Student: The target is a bacterial TfoX C-terminal domain-containing protein: MHDELLSLRNLGKTSVQWLHASGIHTAADLRRLGAVSSYRAVKSRGFGASKVLLYAIEGALRDVPWQQLPAPLKEQLNRSLSDERDN

The starting minibinder is: NEEELEEKLIILAIIIIILEILQRIVRAELRRLRAEAARGSSAEVRRKIRITRRILNTLISLENMYENYRSSTKHELERARRERRAAAAQ

Tutor: All structures and binding effects here are computed, not measured.

Student: Binder Ile60 rests against target Trp18, binder Ser72 hydrogen-bonds to target Gln67, and binder Glu63 has no lasting contact. Would Ile60→Phe/Glu63→Asp/Ser72→Gln make the complex more or less stable?

Tutor: Far less stable, by prediction, with no reliable binding pose. The larger side chains at 60 or 72 may crowd the interface, but this design cannot separate the changes.

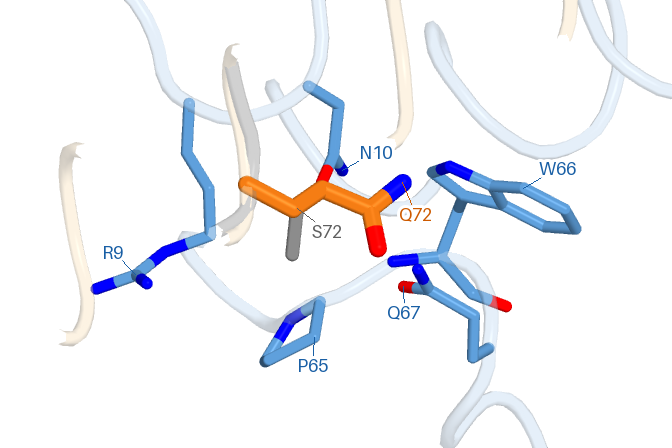
Ser72→Gln, overlaid on the baseline pose near target Arg9, Asn10 and Gln67, with the old side chain gray, the new one orange and target residues blue. In every panel, a dashed line is a polar contact in that particular model; the text goes by what most predictions agree on, which may be fewer bonds.

Student: Binder Asn64, Glu67 and Asn68 hydrogen-bond to the target's Ser15, Thr14, and Gly12 and Ser15, respectively. I'm considering ordering Asn64→Asp/Glu67→Tyr/Asn68→Thr. Does it bind better or worse?

Tutor: Much worse in the prediction, without a settled pose. Tyrosine and threonine probably cannot reproduce the bonds at 67 and 68, though no single change is isolated.

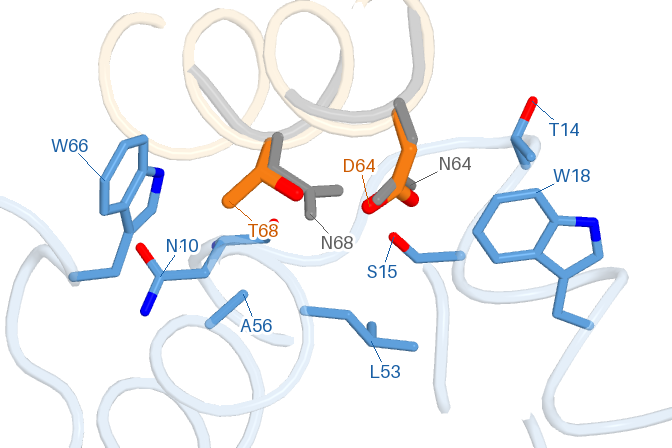
Asn68→Thr and Asn64→Asp, overlaid on the baseline pose near target Asn10, Ser15 and Trp18.

Student: Binder Ser71 bonds to the backbone of target Asn10 and Leu11, and binder Ser72 to target Gln67. How does Ser71→Ile/Ser72→Thr change affinity?

Tutor: It probably lowers it sharply, and no dependable pose emerges. Isoleucine lacks serine's hydroxyl, and both branched replacements may be too bulky beside this target loop.

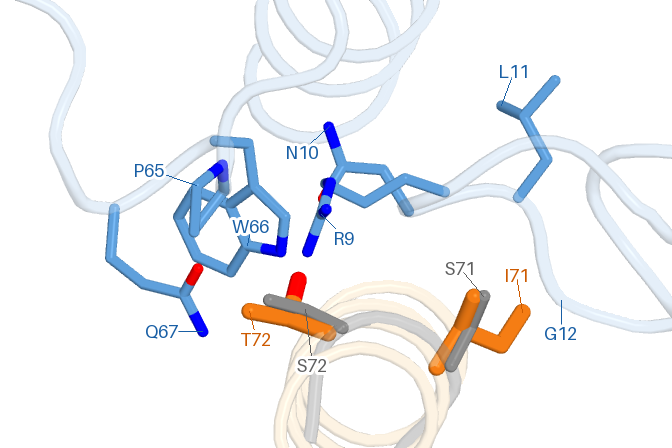
Ser71→Ile and Ser72→Thr, overlaid on the baseline pose near target Asn10, Leu11 and Gln67.

Student: Binder Asn68 bonds to target Gly12 and Ser15, binder His75 contacts target Ser7 and Arg9, and binder Glu20 has no regular partner. Should I prioritize Glu20→Tyr/Asn68→Met/His75→Trp?

Tutor: No, predicted binding falls steeply and the pose becomes uncertain. Methionine cannot replace asparagine's amide bonds, which is one plausible cause.

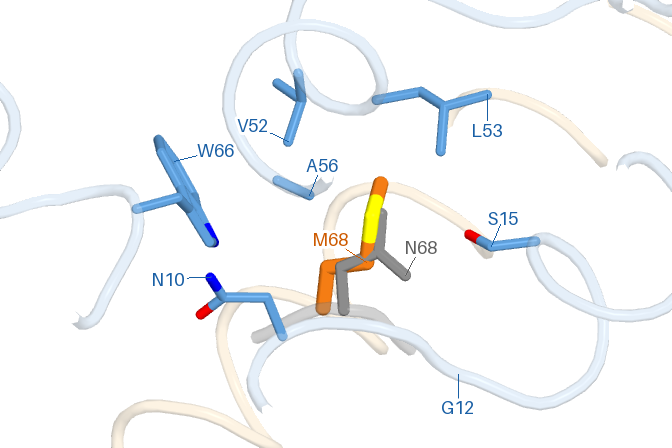
Asn68→Met near target Asn10, Gly12 and Ser15.

Student: Binder Met65 lies against target Val52 and Trp66, and binder Tyr69 against target Gln67. Does Met65→Trp/Tyr69→Phe improve recognition?

Tutor: No, predicted recognition worsens. Both rings keep those partners, but binder Asn68 loses contact with target Ala56. Tryptophan's bulk may nudge the helix outward.

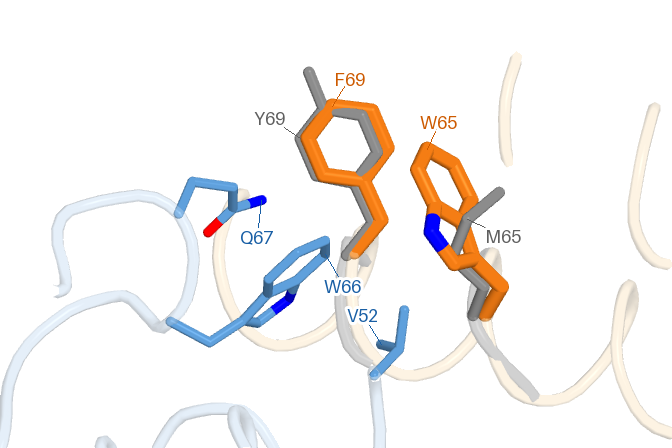
Met65→Trp and Tyr69→Phe near target Val52, Trp66 and Gln67.

Student: Binder Glu67 bonds to target Thr14, while binder Glu20 and Arg79 have no persistent contacts. Hypothetically, would Glu20→Gln/Glu67→Asp/Arg79→Gln make binding worse or better?

Tutor: Neither, as modelled. Asp67 keeps the Thr14 bonds and reaches target Gly12 and the Lys13 backbone. A target helix begins here, and its exposed backbone NH groups likely welcome either acid.

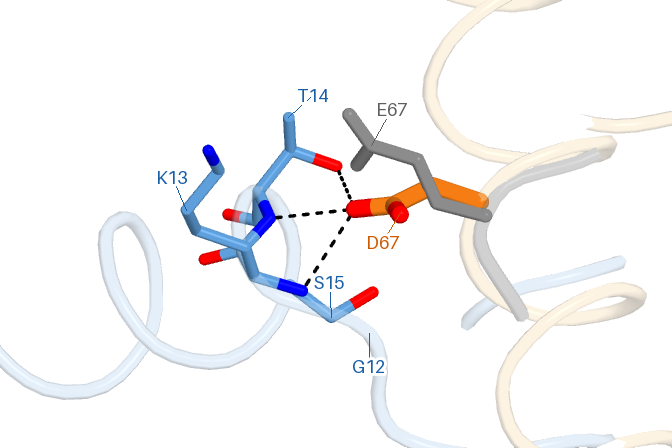
Glu67→Asp near target Gly12, Lys13 and Thr14.

Student: Binder Ile60 touches target Trp18, binder His75 meets target Ser7 and Arg9, and binder Glu63 is unpaired. With Ile60→Leu/Glu63→Asn/His75→Tyr, is the complex more or less stable?

Tutor: Less stable, as computed. Tyr75 keeps histidine's partners and adds target Leu8, but Leu60 only grazes Trp18, as Asn63 does target Thr14. Binder Tyr69 replaces Met65 against target Trp66. Looser packing on Trp18 may contribute.

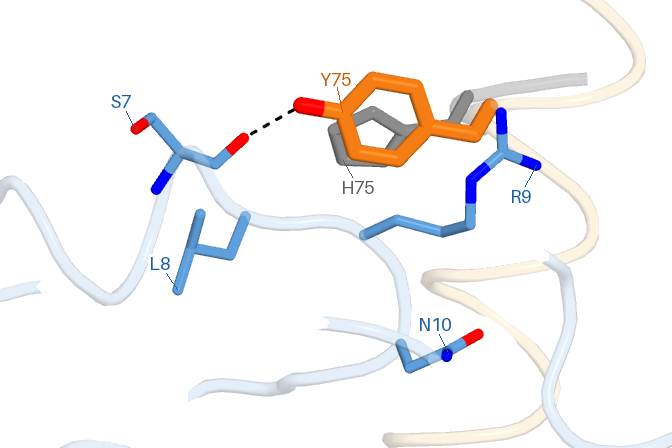
His75→Tyr near target Ser7, Leu8 and Arg9.

Student: Binder Ser72 bonds to target Gln67. If I order Ser72→Gln alone, should I expect better or worse binding?

Tutor: Expect much worse, with no trustworthy pose. This change alone could account for the first design's result. Glutamine can still hydrogen-bond, so its length is the likelier problem.

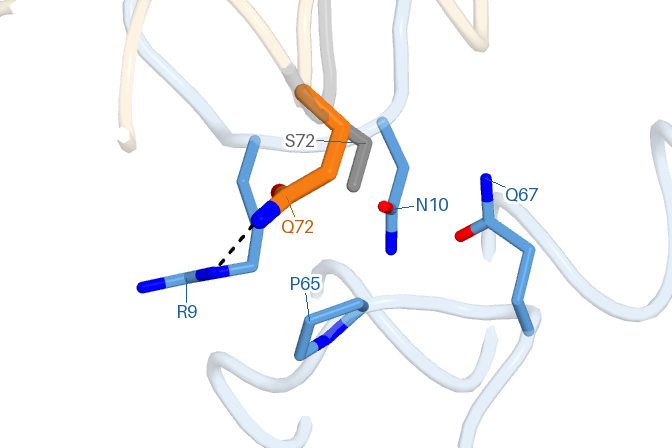
Ser72→Gln near target Arg9, Asn10, Pro65 and Gln67.

Student: Binder Ser61 bonds to target Gly48's backbone, binder Glu67 to target Thr14, and binder Glu76 brushes target Arg9. What does Ser61→Asp/Glu67→Ile/Glu76→Lys do to affinity?

Tutor: It probably lowers it greatly, leaving the pose unresolved. Isoleucine cannot accept Thr14's hydrogen bonds, and lysine brings positive charge near Arg9. Either could matter.

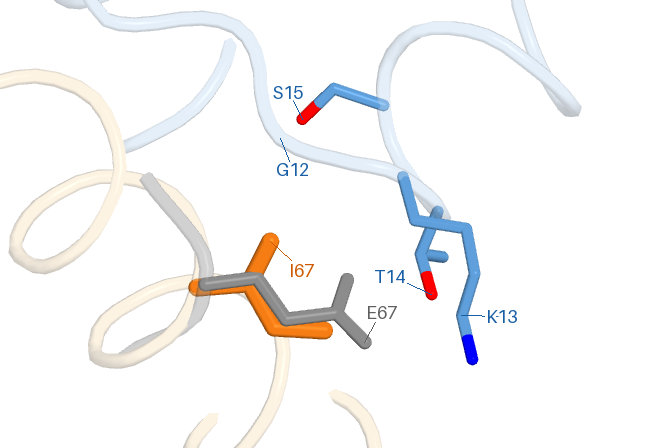
Glu67→Ile, overlaid on the baseline pose near target Lys13 and Thr14.

Student: Binder Ile17, in the first helix, has no consistent target contact. Is Ile17→Ser worth prioritizing?

Tutor: Not particularly; predicted binding is about unchanged. Serine makes no steady contact either, so the baseline is still the starting design.

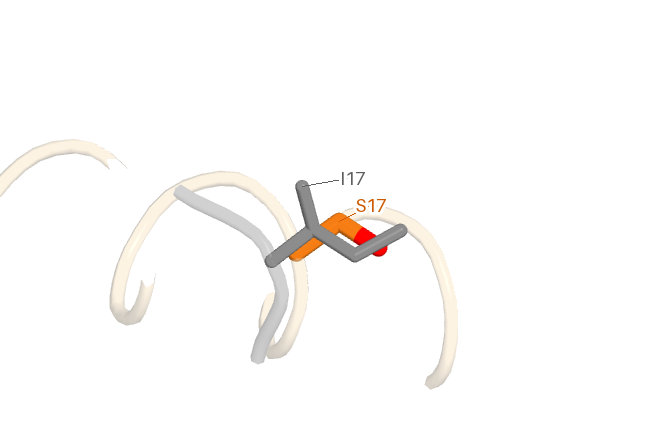
Ile17→Ser, with no target residue close enough to draw.

Student: Binder Glu76 only skims target Arg9. Does Glu76→Ser improve recognition?

Tutor: Yes, predicted recognition improves, and this becomes the baseline. Ser76 hydrogen-bonds to Arg9, while binder Ser72 trades its bond to target Gln67 for bonds to Arg9 and Asn10. Glutamate seems the natural partner for arginine, but the smaller serine may let this loop settle closer.

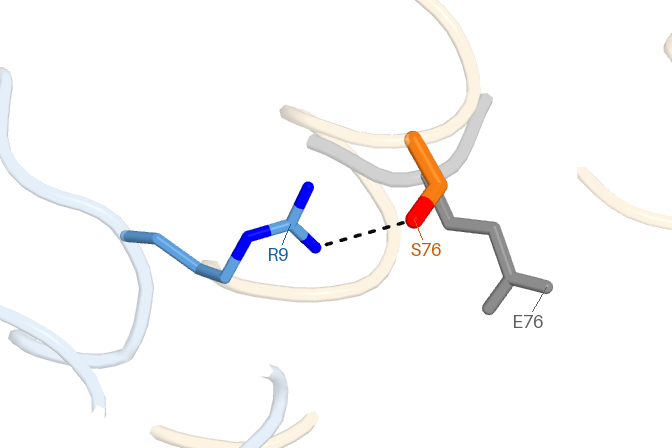
Glu76→Ser beside target Arg9.

Student: Binder Asn68 bonds to target Gly12 and Ser15, and binder His75 to target Ser7's backbone. Would Asn68→Ala/His75→Leu make binding worse or better?

Tutor: Far worse, by prediction. Ala68 touches target Asn10 and Trp66, and Leu75 touches Arg9, but those hydrogen bonds vanish, along with binder Ser72's bond to Asn10. Nonpolar contact apparently cannot replace them.

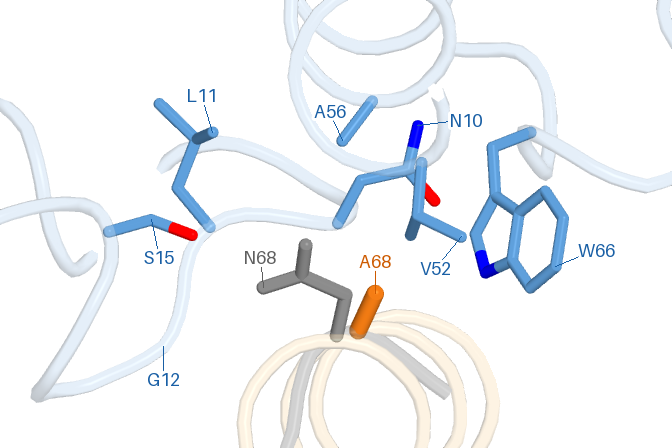
Asn68→Ala near target Asn10, Gly12, Ser15 and Trp66.

Student: Binder Met65 contacts target Val52 and Trp66, binder Asn68 bonds to target Gly12 and Ser15, and binder Ser72 to target Arg9 and Asn10. Would Met65→Phe/Asn68→Ile/Ser72→Met stabilize or destabilize the complex?

Tutor: It is predicted to destabilize it severely, with no credible pose. Hydrophobic bulk at 68 and 72 probably leaves the target's polar groups without partners.

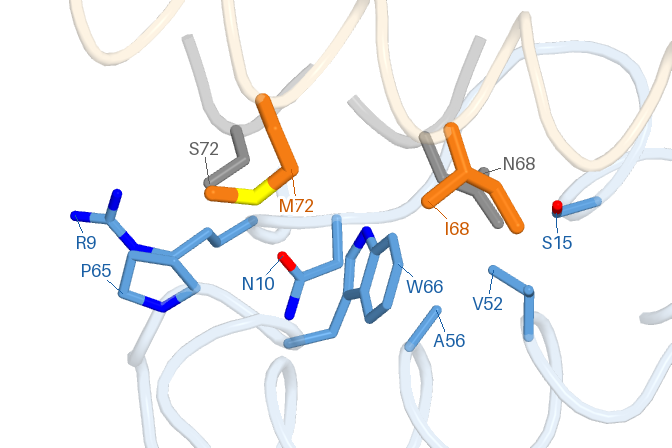
Asn68→Ile and Ser72→Met near target Arg9, Asn10 and Ser15.

Student: Binder Glu67 and Asn68 bond to target Gly12, Thr14 and Ser15 between them, and binder Glu63 has no steady partner. Would Glu63→Arg/Glu67→Ile/Asn68→Gly be a better or worse binder to order?

Tutor: Much worse, as modelled, and its placement is unclear. Both hydrogen-bonding side chains are gone, and glycine may also loosen the binder's helix.

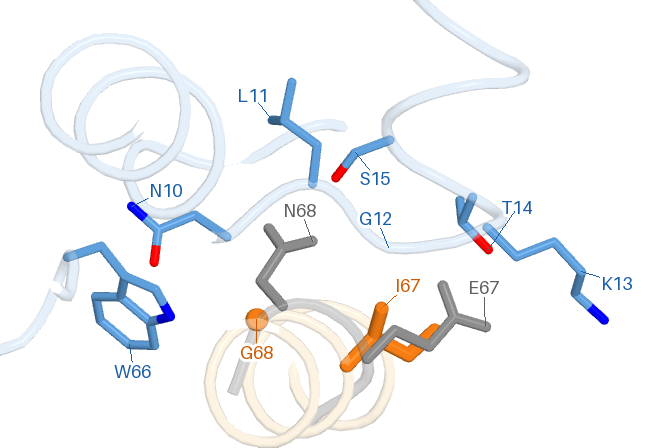
Asn68→Gly and Glu67→Ile, overlaid on the baseline pose near target Gly12, Thr14 and Ser15.

Student: Binder Met65 sits against target Val52 and Trp66, and binder Ser72 against target Arg9, Asn10 and Pro65. How does Met65→Pro/Ser72→Glu affect affinity?

Tutor: It probably lowers it. Glu72 forms a salt bridge with Arg9, but binder Pro65 keeps only Val52. Binder Ile60 leaves target Trp18, and binder Ser71 and His75 lose bonds to the backbone of target Asn10 and Ser7. Proline's distortion of the helix or glutamate's length could explain such scattered losses.

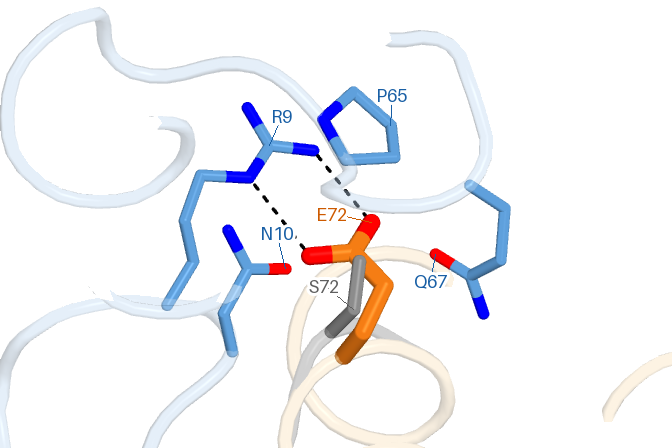
Ser72→Glu near target Arg9, Asn10 and Pro65.

Student: Binder Ser61 now only brushes target Gly48 and Ser50, and binder Tyr69 leans on target Gln67. Should I prioritize Ser61→Ala/Tyr69→Thr?

Tutor: Yes, predicted binding rises greatly, making this the baseline. Ala61 remains marginal, while Thr69 hydrogen-bonds to target Trp66. A compact polar side chain may fit there better than a ring, though the changes are not tested separately.

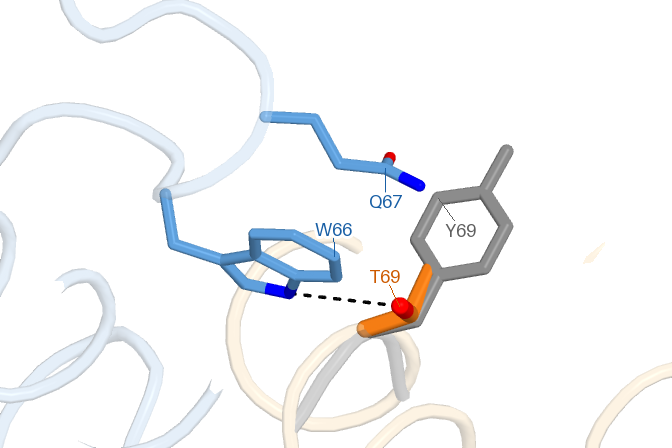
Tyr69→Thr near target Trp66 and Gln67.

Student: Binder Ile11 has no stable contact, binder Ala61 grazes target Gly48 and Ser50, and binder Asn64 meets target Ser15 and Trp18. Does Ile11→Thr/Ala61→Asn/Asn64→Asp improve recognition?

Tutor: Yes, it improves in the prediction, and all three carry forward. Asn61 bonds to the backbone of Gly48 and Ser50. Asp64 keeps its partners and adds Ser15's backbone and target Thr14, plausibly because an acid suits the start of that helix. Thr11 finds no partner, and binder Arg79 gains a salt bridge with target Asp63. The credit cannot be divided.

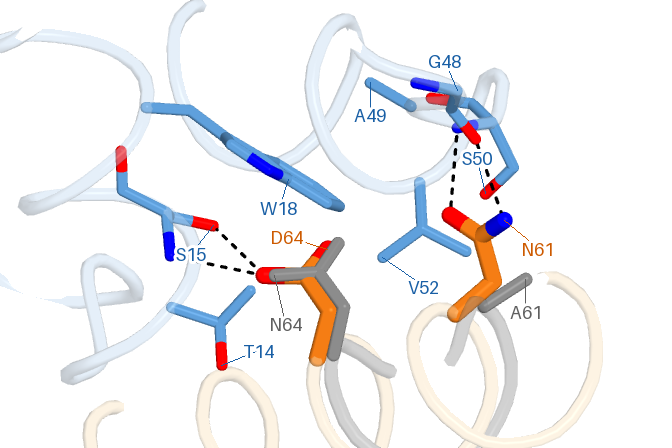
Asn64→Asp and Ala61→Asn near target Ser15, Trp18, Gly48 and Ser50.

Student: Binder Glu67 bonds to target Thr14, binder Thr69 to target Trp66, and binder Ser71 to the backbone of target Leu8, Asn10 and Leu11. Would Glu67→Arg/Thr69→Ile/Ser71→His make binding worse or better?

Tutor: Far worse, as computed, with no convincing pose. Arginine reverses the charge beside target Lys13, isoleucine lacks a hydroxyl, and histidine may not fit serine's space. The baseline stands.

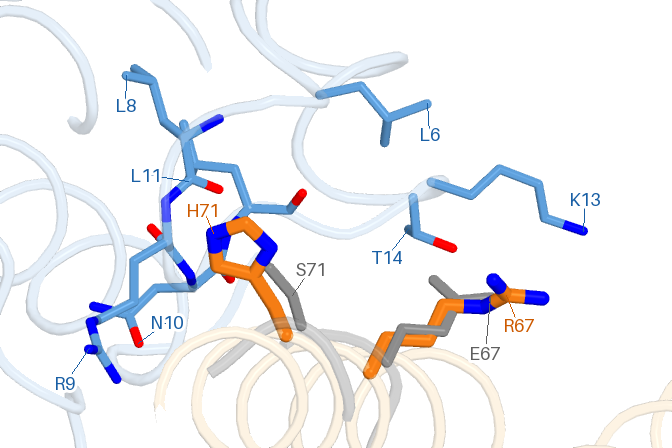
Ser71→His and Glu67→Arg, overlaid on the baseline pose near target Asn10, Leu11, Lys13 and Thr14.

Student: Which design is best overall?

Tutor: The one carrying Ile11→Thr/Ser61→Asn/Asn64→Asp/Tyr69→Thr/Glu76→Ser, predicted to bind far better than the start: NEEELEEKLITLAIIIIILEILQRIVRAELRRLRAEAARGSSAEVRRKIRITRRILNTLINLEDMYENTRSSTKHSLERARRERRAAAAQ

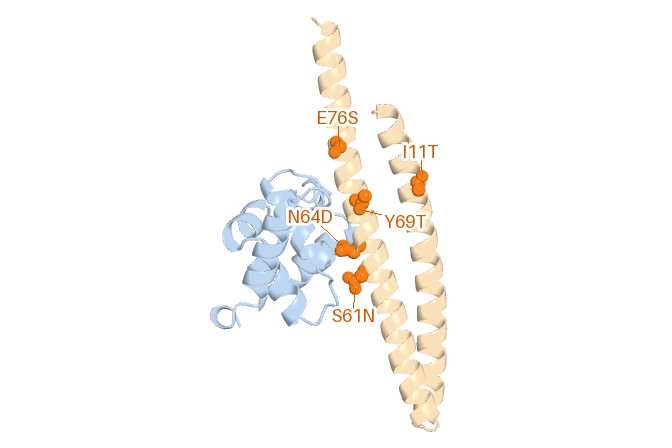
The final complex, with the target pale blue, the binder pale orange and side chains that differ from the start as orange spheres.

Student: What does this target want from a binder?

Tutor: The predictions favor compact polar side chains along the binder's second helix, many of them bonding to the target's backbone. Binder Asp64 and an acid at 67 suit the helix start at target Lys13 to Ser15, and binder Glu20 and Glu63 also pair with Lys13. Binder Asn68 bridges target Gly12 and Ser15. Serines at binder 71, 72 and 76, together with His75, hold the target stretch from Ser7 to Leu11.

Alongside these, binder Asn61 bonds to target Gly48 and Ser50, and binder Thr69 to target Trp66. Moderate hydrophobic side chains supply packing, with binder Ile60 on target Trp18 and binder Met65 on target Val52 and Trp66.

The predictions argue against replacing Asn68, removing the acid at 67, enlarging Ser71 or Ser72, and putting an aromatic ring or proline at 65. Most of that evidence comes from combined changes; only Ser72→Gln as a loss and Glu76→Ser as a gain are shown on their own.